How can a small helical protein grip a sheet of strands that mixes oily side chains with charged ones? That is the problem posed by this site on the ATP synthase epsilon chain from Alphaproteobacteria. Every structure and outcome here is a computer prediction, untested by experiment.

Target: MPDAMHLYVFSPADSVFDGEVLELTAHGHDGLFGILPRHVDYTAPLVPGILAFVDAEENEGFIAVDGGVLLKIERKVRVATRRAVRGDDLAVLRQTVRREFLALSEHEREARNAVARLEAGIIRRFIEIEEMG

Starting binder, 64 residues: MARPSPELRKVLSILRDIFKDFGGDEFLEFFEDVGEVFAANHPDDHETFREWRRLVRRVERRRR

Backbone model:
């Protein structure tokens, strides 16, 4: 009777993965880290990289994610990401990460960060319209 | 004195980057849950957690 977690990986466009896993390895800002079912509730930022898991049938699975946030509450693990690609071939997925997720130039990164700051400002203005008393 | 932890700043940055592309209650629920778990893991960040929850509630009201 395997001790399992429910993994749900989603992006704005769709639900990329929804299933039972026995273990999960993710790529955080400080390196790779593993999550097992009995791990305490936890949240961590992810860098572009590979989510690696073992499913309930003990088969390996891989999902390339373009960064994200991992959240574990009890035996449920949710990962929100900008985009993700599921695949069976680790080498292909590593190439996706390199070519598509990490290939931003310094100028493209700066432009993306500027857009993100403008959008955060819009959200902050929404909040400031409601009085903070 | 009320500096967010380095990990919270990274989480906020990532969520801000992807927030524009998410809609609906499921992202807001995820966002709120992240704040609660973060506060439980970092009990000394009381003020940052309170501001996070205020942000979540305001965004939630705007979407309804």

Each variant is compared with the parent, the best design so far. Mutations are always in the binder, whose first two helices face the target.

Is the binder improved by lysine 10 to arginine with aspartate 33 to glutamate? Lys10 rests on target His29 and Pro45; Asp33 touches target Ile73 and forms a salt bridge with Arg78.

Prediction: It appears so, and this variant becomes the parent. Both residues keep their charges and partners. Longer side chains may reach more comfortably, but neither mutation is tested alone.

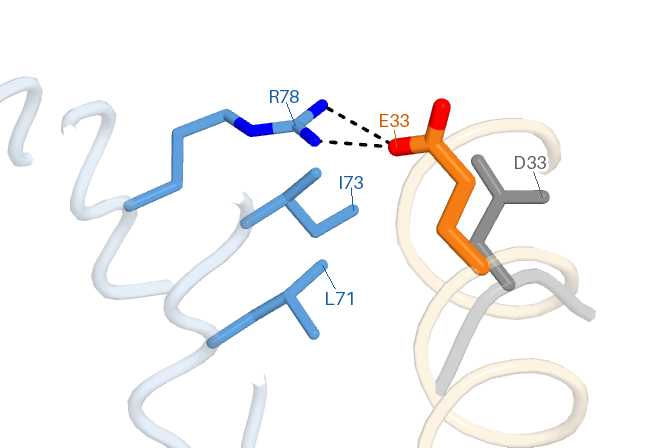
Aspartate 33 to glutamate near target Ile73 and Arg78, with the old side chain gray, the new orange and target residues blue. In every panel, a dashed line is a polar contact in that particular model; a bond that most other predictions lack is treated as absent in the text.

How should serine 13 to glutamine with asparagine 41 to aspartate be categorised? Ser13 grazes target Glu119, and Asn41 hydrogen-bonds to the backbone of target Asp41.

Prediction: Affinity-reducing, so the parent stays. Neither new residue holds a contact, though binder Asp17 gains a salt bridge to target Arg112. Aspartate cannot donate a hydrogen bond as asparagine does, and it brings negative charge near a target acid, which may explain the loss.

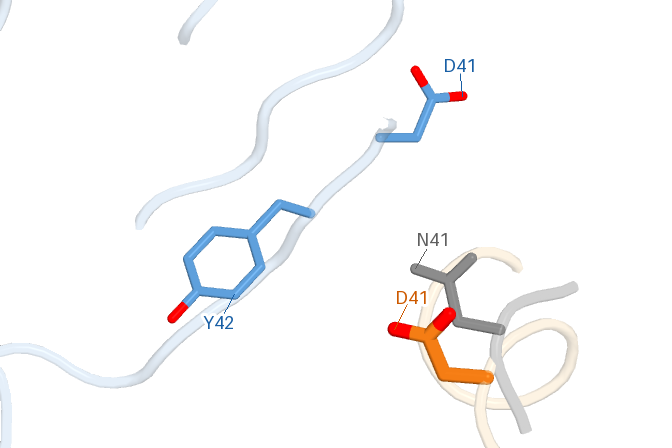
Asparagine 41 to aspartate beside target Asp41 and Tyr42.

True or false: with phenylalanine 19 to alanine, the binder holds less well? Phe19, in the first helix, has no lasting target contact.

Prediction: False; it binds better and becomes the parent. Ala19 makes no contact either, but binder Arg10 gains a hydrogen bond to target His29. The effect is presumably indirect, perhaps through how the helices settle.

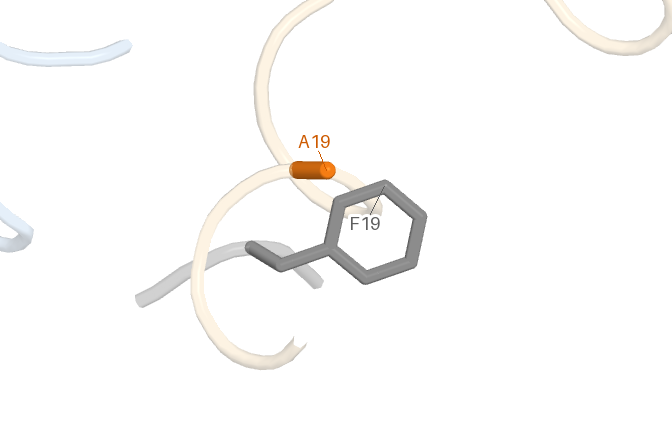
Phenylalanine 19 to alanine, with no target residue close enough to show.

Which way does affinity move with isoleucine 14 to phenylalanine? Ile14 lies against target Pro45, Gly68 and Val69.

Prediction: Downward, and the parent is kept. The ring touches target Gly67, Gly68, Val69 and Thr81, leaving Pro45. The binder shifts, and its Ile18 and Phe27 lose target Ala80. The ring seems too bulky for this spot.

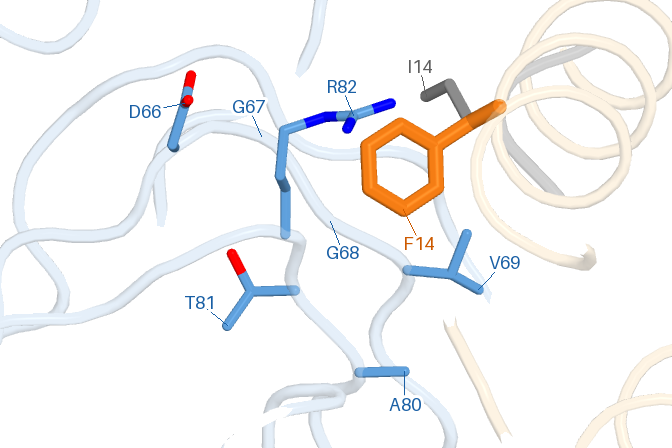
Isoleucine 14 to phenylalanine near target Gly67, Gly68, Val69 and Thr81.

Does leucine 8 to alanine with alanine 40 to arginine improve the binder? Neither original residue touches the target steadily.

Prediction: It appears so, and both are carried forward. Ala8 stays out of contact, while Arg40 forms a salt bridge with target Asp41 and binder Val11 gains target Thr43. The charge pair is a plausible cause, though not isolated.

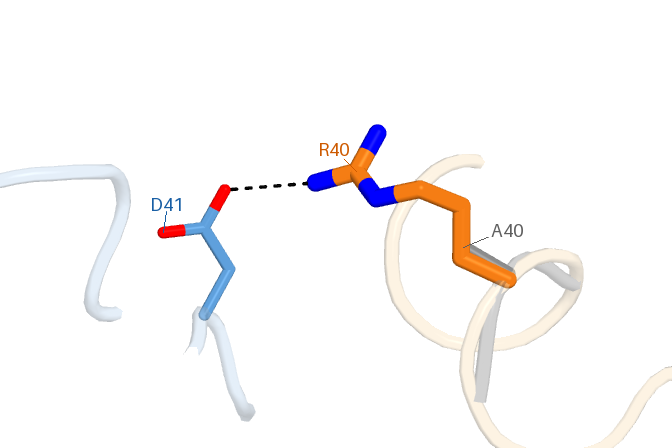
Alanine 40 to arginine beside target Asp41.

What category fits leucine 15 to glutamate, isoleucine 18 to tryptophan and arginine 40 to asparagine together? Leu15 covers target Val69, Ile18 meets target Ala80 and Arg82, and Arg40 pairs with target Asp41.

Prediction: Strongly affinity-reducing; the parent stands. Glu15 hardly reaches Val69, Trp18 spreads over target Gly68, Val69, Ala80 and Thr81, and the salt bridge disappears. Binder Phe22 also loses target Phe10. Charge on an oily patch, crowding and the missing bridge could all contribute.

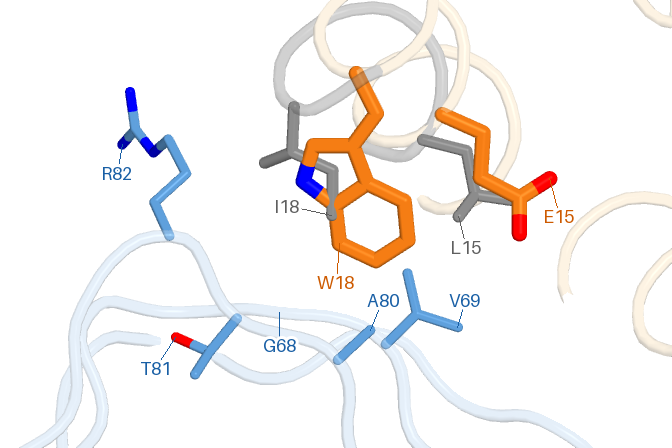
Isoleucine 18 to tryptophan and leucine 15 to glutamate near target Val69, Ala80 and Arg82.

True or false: aspartate 17 to glutamate with isoleucine 18 to threonine weakens binding? Asp17 brushes target Arg82, while Ile18 sits on it and Ala80.

Prediction: True, so both are dropped. Glu17 forms a salt bridge with target Arg112, but the smaller, polar Thr18 keeps only Arg82. The new charge pair apparently cannot repay the lost nonpolar packing.

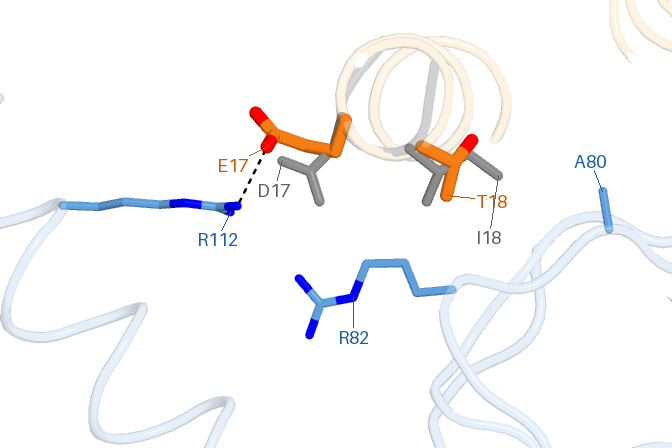
Isoleucine 18 to threonine and aspartate 17 to glutamate with target Ala80, Arg82 and Arg112.

Where does affinity go with glutamate 26 to leucine and arginine 40 to glutamine? Glu26 hydrogen-bonds to target Tyr8 and leans on it and Phe10; Arg40 bridges to target Asp41.

Prediction: Sharply downward, leaving the parent in place. Leu26 touches only Tyr8 and cannot hydrogen-bond through its side chain, while neutral Gln40 scarcely meets Asp41. Binder Arg10 loses its hydrogen bond to target His29 too. These polar links probably matter, in unknown shares.

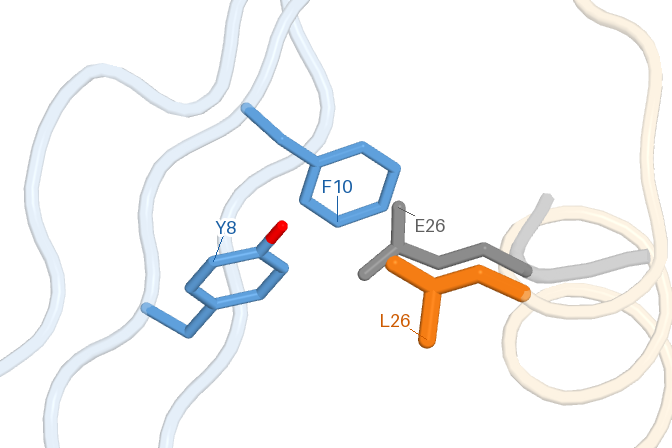
Glutamate 26 to leucine beside target Tyr8 and Phe10.

Is the binder improved by leucine 15 to valine, aspartate 17 to glutamate and phenylalanine 22 to leucine? Leu15 contacts target Val69, Asp17 skims target Arg82, and Phe22, in a loop, covers target Phe10, Ser11 and Pro12.

Prediction: It appears not; binding worsens greatly and the parent remains. Val15 almost loses Val69, Leu22 keeps only Pro12, and Glu17 now lies near the like charge of target Glu108. Thinner packing and repulsion are both plausible causes.

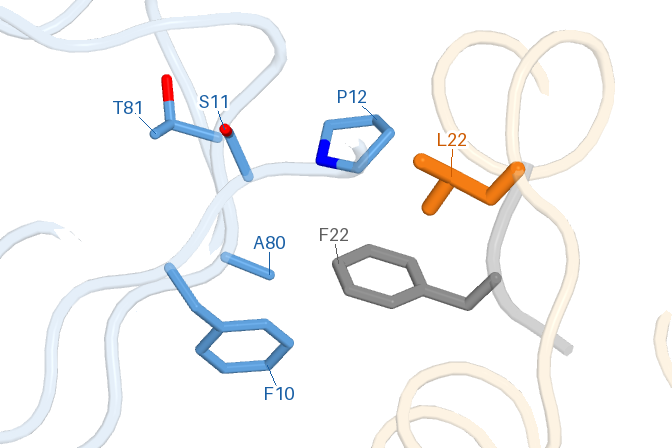
Phenylalanine 22 to leucine near target Phe10, Ser11 and Pro12.

How would you categorise glutamate 7 to methionine, leucine 15 to histidine and aspartate 21 to glutamate together? The originals touch target Pro45, Val69 and Pro12, respectively.

Prediction: Strongly affinity-reducing, and none is kept. Each replacement retains its partner, but binder Arg10 loses target Pro45, and binder Val11 loses target Thr43 and Ala44. A polar histidine against Val69 may unsettle the first helix, although the blame cannot be assigned.

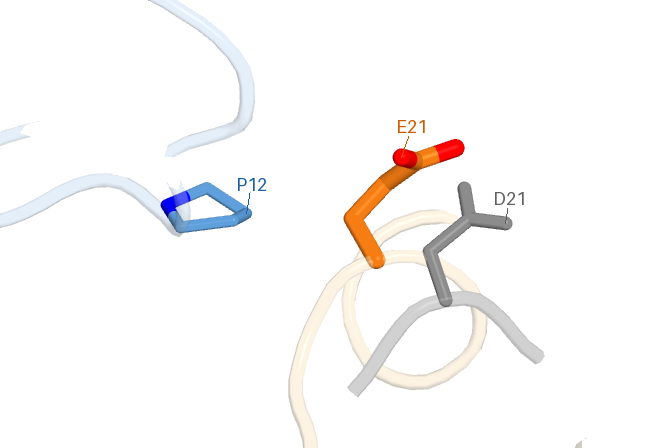
Aspartate 21 to glutamate beside target Pro12.

True or false: leucine 15 to alanine with valine 37 to leucine loosens the hold? Leu15 rests on target Val69; Val37 nestles among target Asp41, Tyr42, Leu71 and Ile73.

Prediction: True; the parent is retained. Ala15 only grazes Val69. Leu37 gains target Thr43 but leaves Leu71 and Ile73, and binder Asn41 loses its hydrogen bond to the target backbone. One side chain may be too short and the other too long.

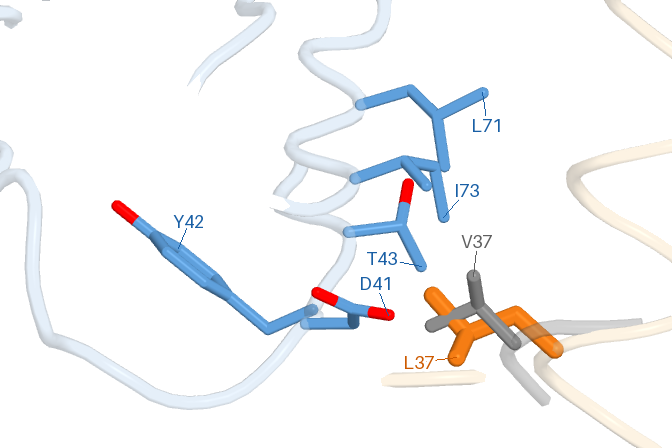
Valine 37 to leucine among target Asp41, Tyr42, Thr43, Leu71 and Ile73.

Which direction does affinity take with aspartate 17 to alanine and glutamate 33 to glutamine? Asp17 lightly touches target Arg82; Glu33 meets target Ile73 and pairs with Arg78.

Prediction: It stays about level, and the parent is unchanged. Ala17 still brushes Arg82. Gln33 keeps Ile73 and hydrogen-bonds to Arg78, suggesting that a neutral polar partner can stand in for the acid.

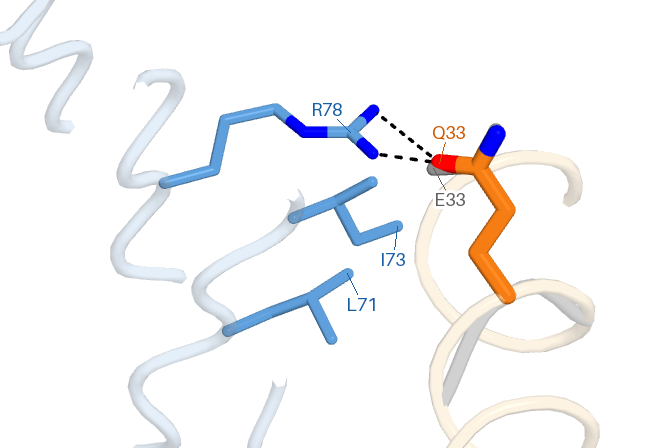
Glutamate 33 to glutamine near target Ile73 and Arg78.

Does arginine 16 to glutamine with valine 59 to tyrosine make a better binder? Neither Arg16 nor Val59, in the third helix, holds a target contact in the parent.

Prediction: It appears so, giving a new parent. Neither replacement touches the target steadily, so the contacts do not explain the gain.

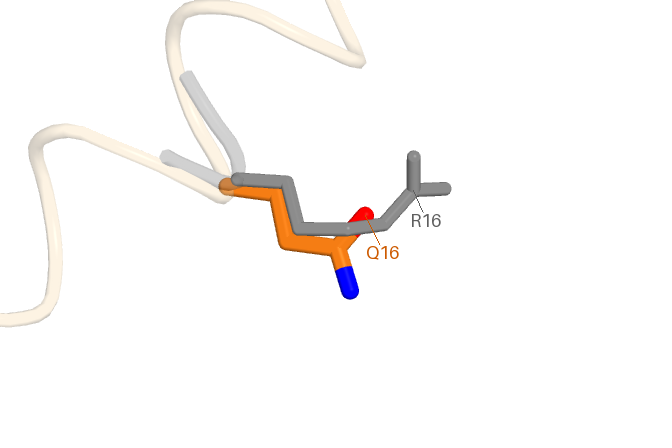
Arginine 16 to glutamine, with no target residue near enough to draw.

In which category is glutamate 7 to threonine? Glu7 lies against target Pro45.

Prediction: Affinity-neutral, so the parent keeps glutamate. Thr7 also touches Pro45, a contact that seems to need neither charge nor length.

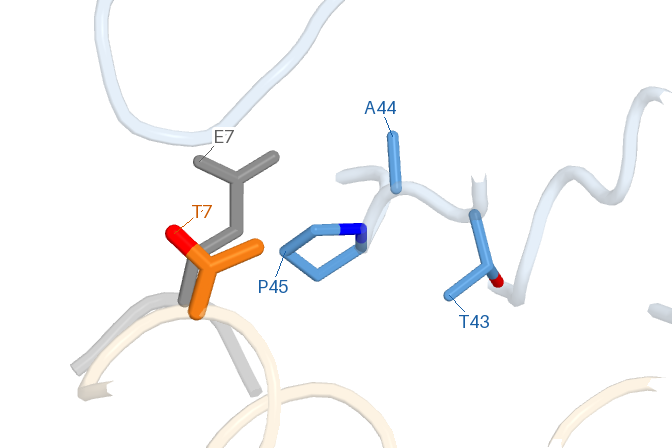
Glutamate 7 to threonine near target Thr43, Ala44 and Pro45.

True or false: aspartate 21 to glutamate, phenylalanine 31 to methionine and phenylalanine 38 to methionine together weaken binding? Asp21 touches target Pro12, Phe38 touches target Thr43, and Phe31 has no steady target partner.

Prediction: False; it binds better and becomes the parent. Glu21 moves to target Arg82, Met38 just skims Thr43, and Met31 remains out of contact. An acid near arginine may help, but Glu21 also appeared in a much poorer variant, and the methionines may act through the binder's own packing.

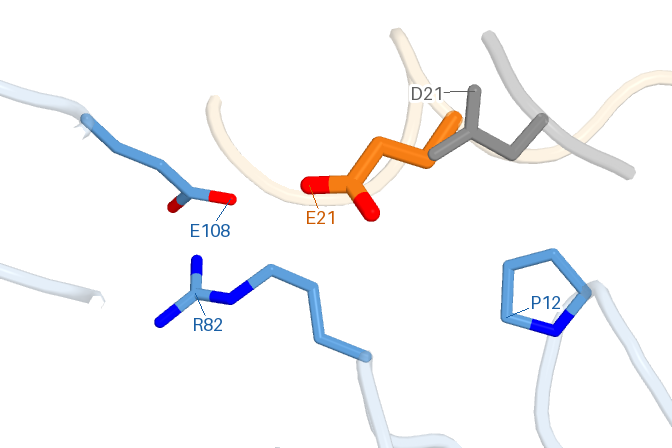
Aspartate 21 to glutamate with target Pro12, Arg82 and Glu108.

Which way does affinity shift with valine 11 to isoleucine, serine 13 to aspartate and histidine 42 to phenylalanine? Val11 meets target Thr43, Ala44, Pro45 and Val69; the others make no lasting target contact.

Prediction: It barely moves, and the parent stays. Ile11 keeps the same partners, suggesting room for slightly more bulk, while Asp13 and Phe42 stay clear of the target.

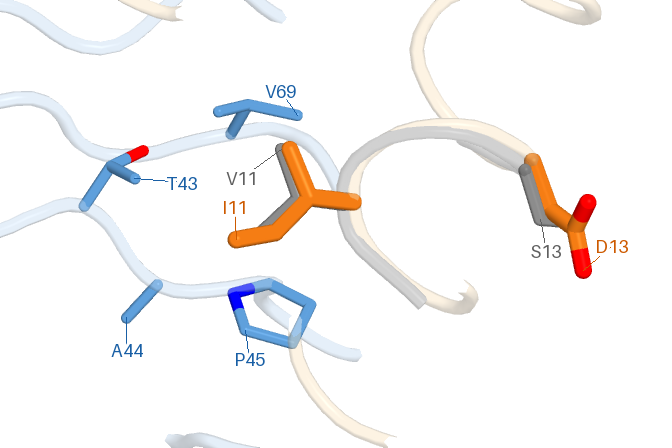
Valine 11 to isoleucine and serine 13 to aspartate near target Thr43, Ala44, Pro45 and Val69.

The best design is therefore the variant that introduced Met31 and Met38 alongside Glu21. It is predicted to bind far better than the start, with a confidently modelled interface.

Final binder: MARPSPEARRVLSILQDIAKEFGGDEFLEFMEEVGEVMARNHPDDHETFREWRRLVRRYERRRR

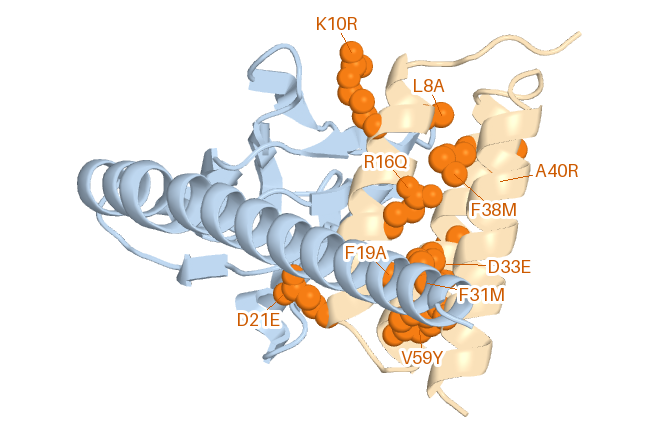
The final complex, with the target pale blue, the binder pale orange and side chains changed from the start as orange spheres.

What does this target want? The predictions favor a closely fitted nonpolar centre. Binder Val11, Ile14 and Leu15 gather around target Val69, Ile18 covers target Ala80, and Val37 meets target Leu71 and Ile73. Binder Phe22, Phe27 and Phe30 lay their rings against target Phe10, though the last two are never varied.

Around that centre, the predictions favor matched polar partners: binder Arg10 with target His29, Glu26 with target Tyr8, glutamate or glutamine at 33 with target Arg78, and Arg40 and Asn41 with the side chain and backbone, respectively, of target Asp41. Binder positions 7, 11 and 17 tolerate some change.

The predictions argue against a ring at binder position 14 and, less certainly because the mutations come in groups, against replacing Leu15, Ile18, Phe22, Glu26, Val37 or Arg40, or placing an acid at 41. Positions away from the target also deserve attention, since changes there can improve predicted binding.